Interviewer: The target is an HMA domain-containing protein from Bacillales, with this sequence: MNTQLKTFTVKGMHCEGCENRIQKVLNEIPGVSNVQADHSEGKVELQATEEVSAKHVRQKIKSLGFKVQGGDQ

The starting design is a 77-residue minibinder: SPEEFAEFPEKFRERLQELYRALGGDQDMLDIAKMAKKVLTKKQFERALREAMKAEGDADAVMTIFQRAANEAAEQN

Predicted complex (target, then binder):
């Protein structure tokens, strides 16, 4: 299974509950694993297979009420 | 515990406890509500809490309501 590390900048993560929520939701996306959210850095890192679209991940994070950039590189 | 709710204005505590109980004691919801309280005015928080009470059986909806309210308030500054 080939995965790539993707990093997103996320605004609005200011608590441990915010981190837990993002991690739970994103780990449910097929092809996404090892999601780590860090509110002190405003970063979400994850492993994603080639089929996983960065746009899809960003849309999911937005649907939870956060602002997000990145994941394209 | 009563201490978990002590940081909220007294007039919201019973509603927050009811919401917390209805969601099965969801600690992530409580953390997000505490974060929102720090960013929102009392009036904004009350409005968000009223909306969250309408969605009380849906933890994701409740947390999204608080998260979006907090982000919108931050953007207007």
């Amino acid at each position: 299974m080939n995965t790539q590390l993707k990093t997103f900048t996320v605004k609005g993560m200011h608590c441990e509950g915010c981190e837990n929520r993002i991690q739970k939701v994103l780990n449910e996306i097929p092809g996404v694993s090892n999601v780590q959210a860090d509110h002190s850095e405003g970063k979400v890192e994850l492993q994603a297979t080639e089929e996983v679209s960065a746009k899809h991940v960003r849309q999911k994070i937005k649907s939870l009420g956060f602002k997000v950039q990145g994941g394209d590189q | 515990s009563p201490e978990e709710f002590a940081e909220f204005p007294e007039k919201f505590r019973e509603r927050l406890q009811e919401l917390y109980r209805a969601l099965g004691g969801d600690q992530d919801m409580l953390d997000i509500a505490k974060m929102a309280k720090k960013v929102l005015t009392k009036k904004q928080f009350e409005r968000a809490l009223r909306e969250a009470m309408k969605a009380e059986g849906d933890a994701d909806a409740v947390m999204t309501i608080f998260q979006r309210a907090a982000n919108e308030a931050a953007e207007q500054n």

Where do the two meet?

Designer: Binder helix 3 lies against the target's His14, Cys15, Gly17 and Cys18, and binder Asp28 reaches target Asn20 and Lys24. Binder helix 5 meets the target's Arg21, Gly12 and the stretch from Ser63 to Lys67, often through hydrogen bonds to the backbone. All structures and binding outcomes here are computational estimates, and none has been measured.

Interviewer: What happens with binder Ile32 to Trp together with Asp60 to Tyr?

Designer: That design is a far poorer predicted binder, so the start remains the incumbent, the best design so far. Ile32 in helix 3 rests against target Gly17 and Cys18, while Asp60 in helix 5 makes a backbone hydrogen bond with target Arg21. The variant has no reliable placement on the target. Large rings may crowd these spots, but neither replacement can be blamed alone.

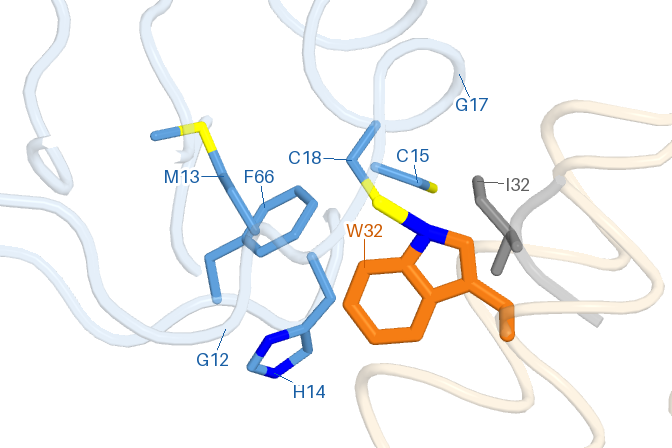
Ile32 to Trp near target Cys15, Gly17 and Cys18, with the old side chain gray, the new one orange and target residues blue. Dashes in these pictures mark polar contacts in a single prediction; the discussion ignores those that don't recur across predictions.

Interviewer: And Ala74 to Glu, in helix 5?

Designer: This is a better predicted binder and becomes the incumbent. Alanine has no steady contact with the target, whereas glutamate lies against target His14 and hydrogen bonds to it. The longer, polar side chain seems to reach a partner that a methyl group cannot.

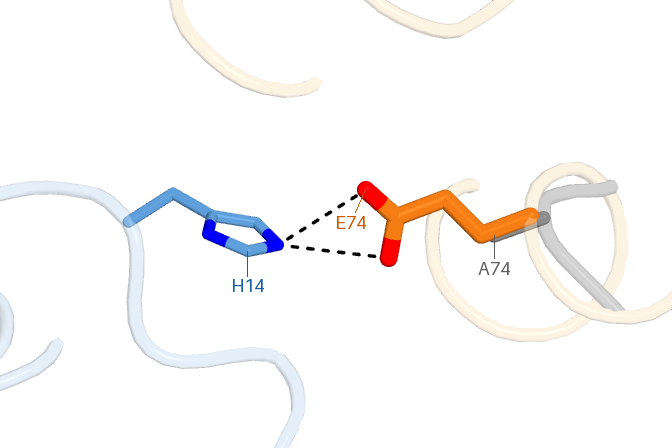
Ala74 to Glu, with target His14.

Interviewer: What about its neighbour, Glu75 to Phe?

Designer: The result is a much poorer predicted binder, and Glu75 stays. The glutamate rests against target Lys67 and forms a salt bridge with it. With phenylalanine the binding arrangement is uncertain, plausibly because an uncharged ring cannot supply that pairing.

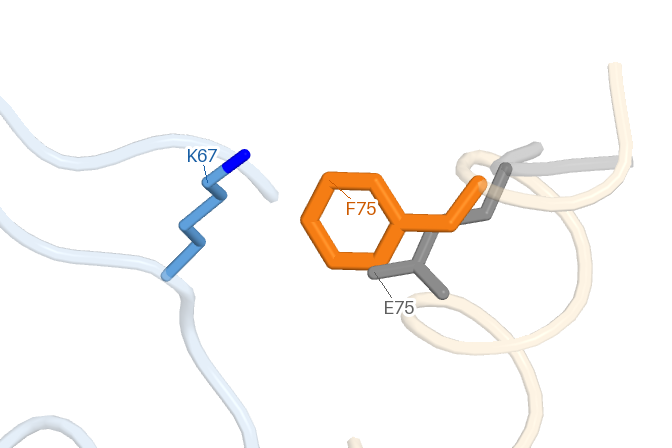
Glu75 to Phe, with target Lys67.

Interviewer: How does Asp31 to Glu fare in helix 3?

Designer: It makes a far poorer predicted binder and is dropped. Asp31 touches target Gly17 and hydrogen bonds to its backbone, while the glutamate version yields no dependable complex. Since the charge is unchanged, I infer that length matters: one extra methylene may push the carboxylate out of position.

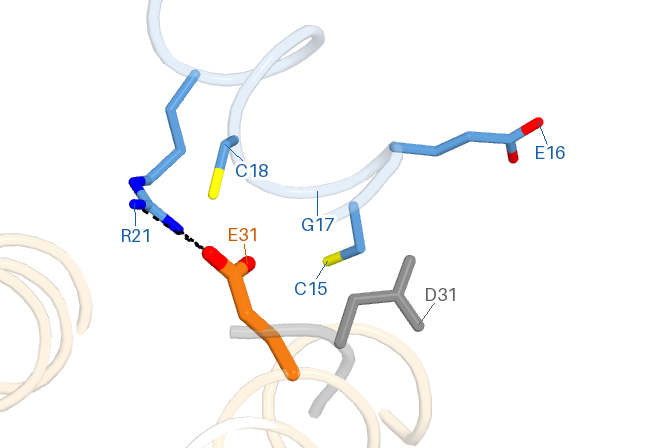
Asp31 to Glu, with target Glu16, Gly17 and Cys18.

Interviewer: Suppose the binder takes Ile32 to Thr and Thr64 to Asn.

Designer: Then it is a far poorer predicted binder, and neither replacement is kept. In the incumbent, Ile32 covers target Gly17 and Cys18, and Thr64 in helix 5 hydrogen bonds to target Arg21. Both contacts could be disturbed, but the variant cannot be placed with confidence, and this pair alone does not separate the effects.

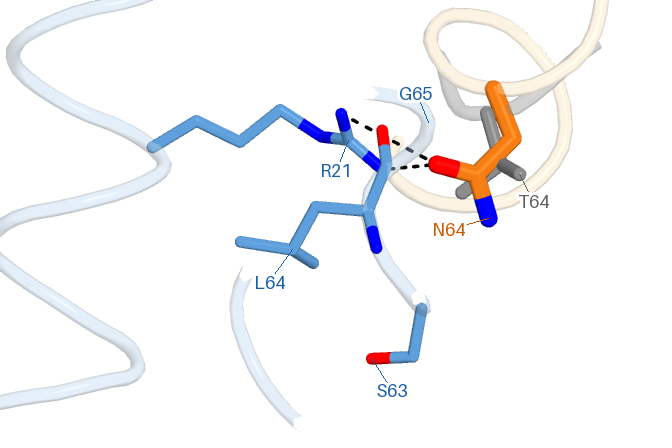
Thr64 to Asn, with target Arg21, Ser63 and Leu64.

Interviewer: What does Ile32 to Thr do by itself?

Designer: It gives a poorer predicted binder, so isoleucine remains. Again no clear binding geometry emerges. Threonine is branched like isoleucine but smaller and polar, and probably covers target Gly17 and Cys18 less well. The loss is milder than with the pair, suggesting that Thr64 to Asn adds harm of its own there.

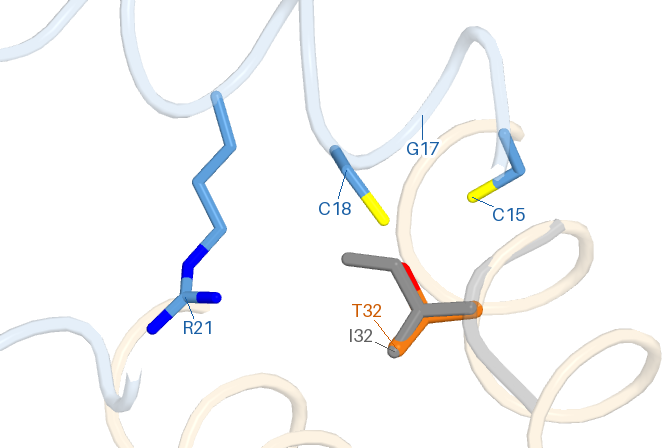
Ile32 to Thr, with target Gly17, Cys18 and Arg21.

Interviewer: One turn along helix 3, what about Met35 to Tyr?

Designer: A poorer predicted binder results, and the incumbent stands. Methionine touches both His14 and Cys15 of the target, but tyrosine keeps only His14. A flexible chain may follow this loop better than a rigid ring. A salt bridge that the incumbent has between binder Asp60 and target Arg21 also disappears.

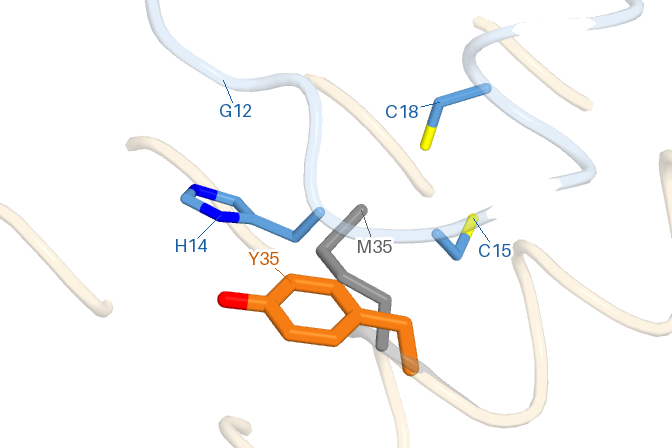
Met35 to Tyr, with target His14 and Cys15.

Interviewer: And Met63 to Val, in helix 5?

Designer: That is a poorer predicted binder too, so Met63 is retained. Methionine lies against target Arg21, whose long side chain offers a surface for packing as well as a charge. Valine may be too short to reach it and is less suited to a helix, though the modelled complex is too uncertain to confirm either idea.

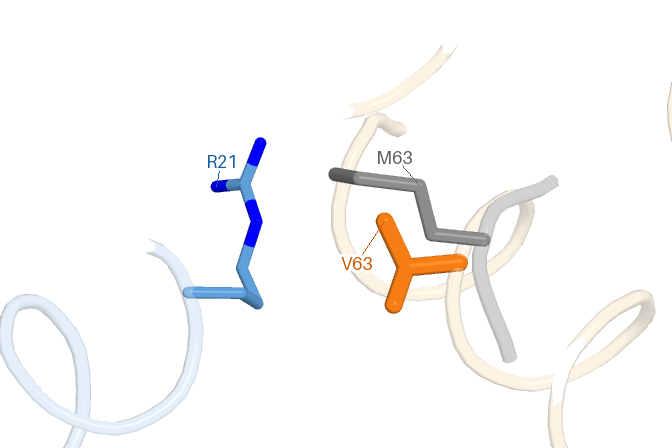
Met63 to Val, with target Arg21.

Interviewer: What comes of binder Asp60 to Glu?

Designer: It is about as good a predicted binder as the incumbent, which keeps its place. Both acids make the backbone hydrogen bond and the salt bridge with target Arg21. Unlike position 31, this one tolerates the added length, perhaps because its charged partner is a flexible side chain.

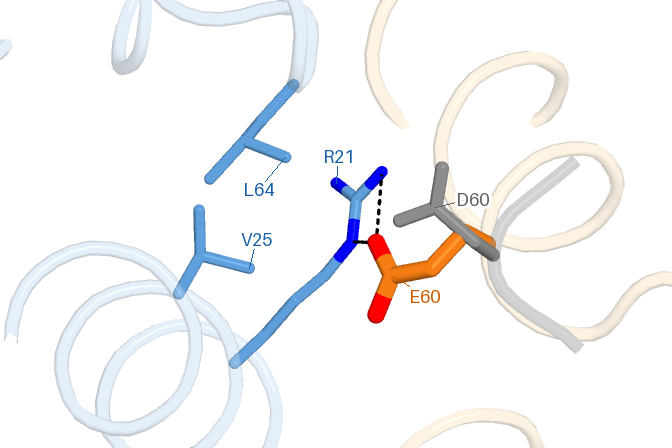
Asp60 to Glu, with target Arg21, Val25 and Leu64.

Interviewer: How about Ile32 to Asn?

Designer: The design is a far poorer predicted binder and is set aside. Isoleucine's fit against target Gly17 and Cys18 gives way to an unresolved arrangement. Taken with threonine, and more loosely with the tryptophan pair, this suggests that the spot favors a medium-sized hydrophobic side chain.

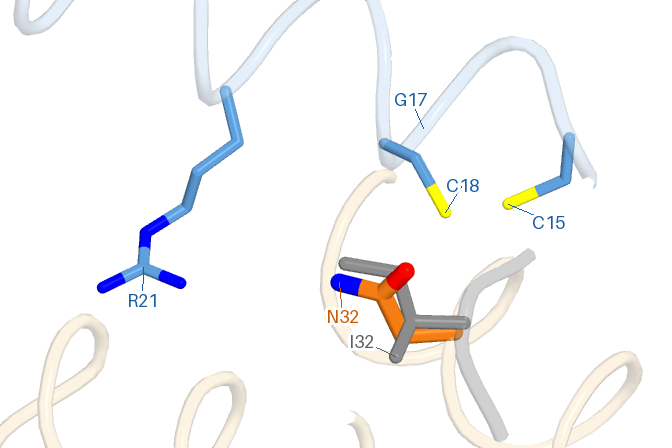
Ile32 to Asn, with target Cys15, Gly17 and Cys18.

Interviewer: What happens with Asn71 to Met, in helix 5?

Designer: It produces a far better predicted binder, the new incumbent, with Glu74 carried along. Asparagine hydrogen bonds to the backbone of target Gly65, whereas methionine settles against target Lys11 and Lys67. Lysines have long hydrocarbon stems, and contact with those may be worth more than the old hydrogen bond. The gain comes even though binder Asp60 loses its salt bridge to target Arg21.

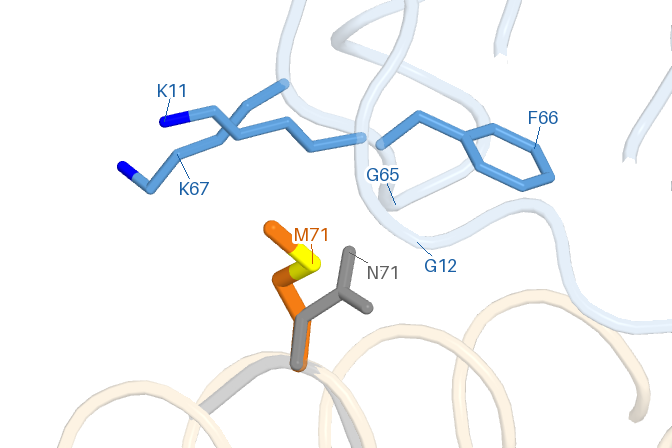
Asn71 to Met, with target Lys11, Gly65 and Lys67.

Interviewer: And Lys37 to Met with Val39 to Lys, both in helix 3?

Designer: Together they make a better predicted binder, and both enter the incumbent. Position 37 has no lasting target contact before or after. Val39 has none either, but Lys39 reaches target His14, and the salt bridge from binder Asp60 to target Arg21 returns. The new histidine contact is a plausible contributor, although this design cannot divide the credit.

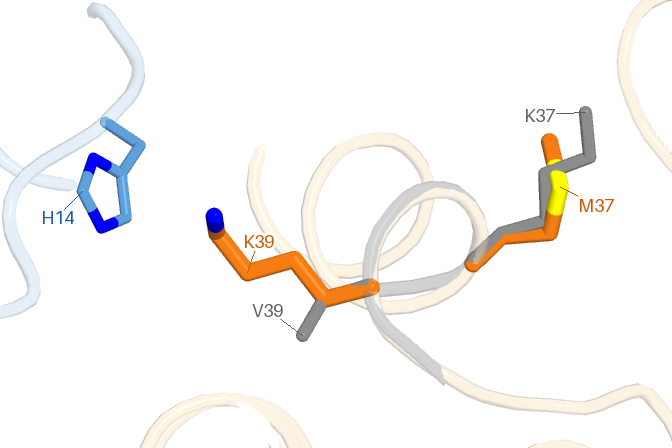
Val39 to Lys and Lys37 to Met, with target His14.

Interviewer: What about Lys39 to Ser combined with Met71 to Glu?

Designer: This is a much poorer predicted binder, and neither is carried forward. Serine loses the lysine's contact with target His14. Glutamate still touches target Lys67 but gives up Lys11, and it forms no salt bridge with either despite its opposite charge. The bridge from binder Asp60 to target Arg21 goes as well. Any of these losses could contribute.

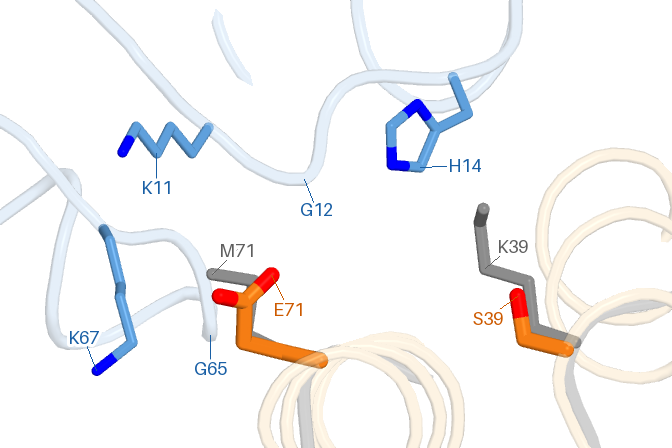
Met71 to Glu and Lys39 to Ser, with target Lys11, His14 and Lys67.

Interviewer: How does the binder fare with Met35 to Trp and Met71 to Asn?

Designer: It becomes a far poorer predicted binder, so both methionines stay. Met35 normally meets target His14 and Cys15, and Met71 meets target Lys11 and Lys67; the variant has no trustworthy placement. Restoring asparagine undoes an earlier large gain, which could explain much of the drop, so tryptophan's own effect is unknown.

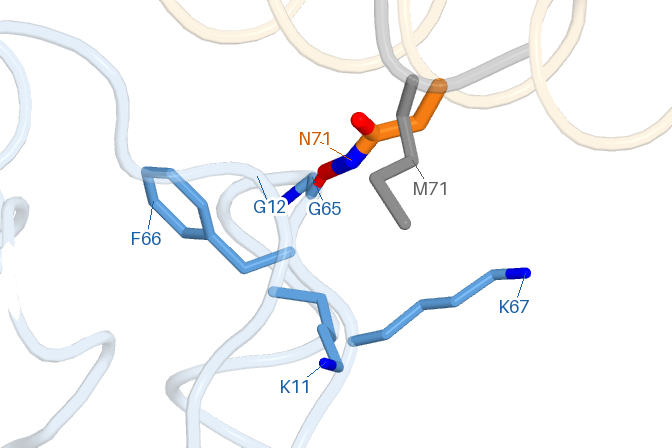
Met71 to Asn, with target Lys11, Gly65 and Lys67.

Interviewer: What follows from Asp31 to Tyr plus Gln67 to Tyr?

Designer: A far poorer predicted binder, leaving the incumbent unchanged. Asp31 hydrogen bonds to the target backbone at Gly17. Gln67, in helix 5, does so at Gly12 while lying against target Gly65 and Phe66. Tyrosine would remove the like-charge pairing of Asp31 with nearby target Glu16, yet no convincing complex is predicted. Bulky rings may fit badly so close to the backbone, though either replacement could be responsible.

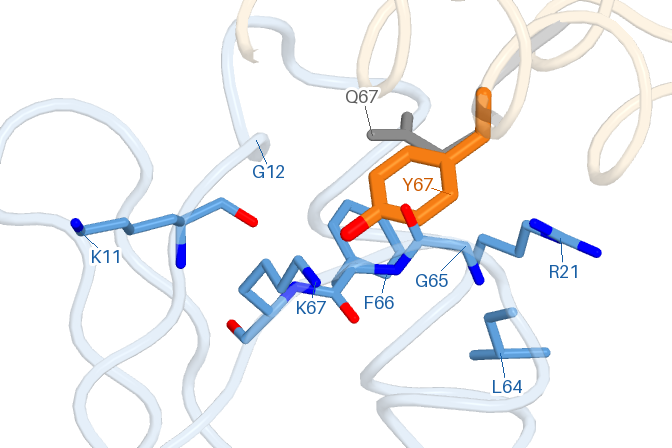
Gln67 to Tyr, with the variant laid onto the earlier design's pose, near target Gly12, Gly65 and Phe66.

Interviewer: And Lys39 to Val alone?

Designer: That reversal is a poorer predicted binder, so lysine is kept. Valine loses the contact with target His14. Because Met37 is still present, this isolates position 39 and shows that lysine helps in the predictions, probably through its longer reach.

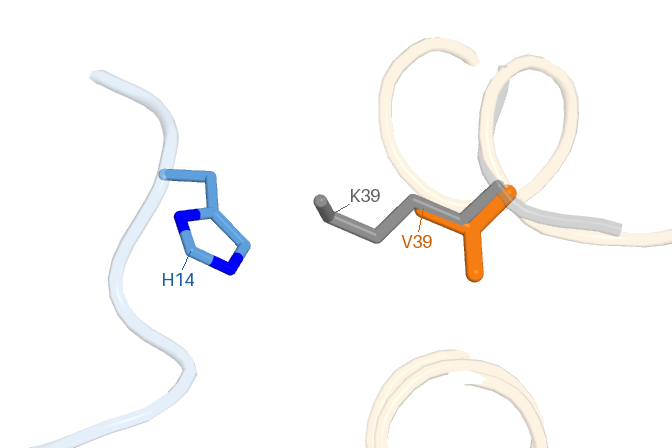
Lys39 to Val, with target His14.

Interviewer: Which design comes out best overall?

Designer: The one carrying Lys37 to Met, Val39 to Lys, Asn71 to Met and Ala74 to Glu. It is a far better predicted binder than the start, with a confidently modelled interface. Its sequence is: SPEEFAEFPEKFRERLQELYRALGGDQDMLDIAKMAMKKLTKKQFERALREAMKAEGDADAVMTIFQRAAMEAEEQN

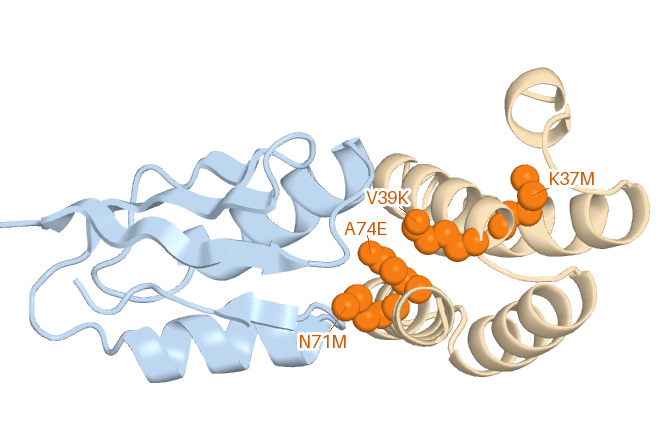
The whole final complex, with the target pale blue, the binder pale orange and side chains that differ from the start as orange spheres.

Interviewer: So what does this target want from a binder?

Designer: On binder helix 3, the predictions favor a short acid at 31 for the backbone of target Gly17, isoleucine at 32 against Gly17 and Cys18, and flexible methionine at 35 beside His14 and Cys15. Binder Asp28 holds target Asn20 and Lys24, though no replacement tests it. Long side chains that reach target His14 help from both helices, namely Lys39 and Glu74.

On helix 5, they favor methionine at 71 against target Lys11 and Lys67, the largest gain from a single replacement, with Glu75 supplying the charge partner for Lys67. Target Arg21 is served by either acid at 60, by Met63 and probably by Thr64. Binder Gln67 and Arg68 bond to the target backbone, but neither is tested alone.

The predictions argue against small polar residues at 32, a longer acid at 31, valine at 63, tyrosine at 35 and phenylalanine at 75. Every design that adds an aromatic ring fares worse, although several carry a second replacement. Overall, they favor keeping the close fit around target Gly17 and Cys18 while extending flexible side chains toward the target's histidine and lysines.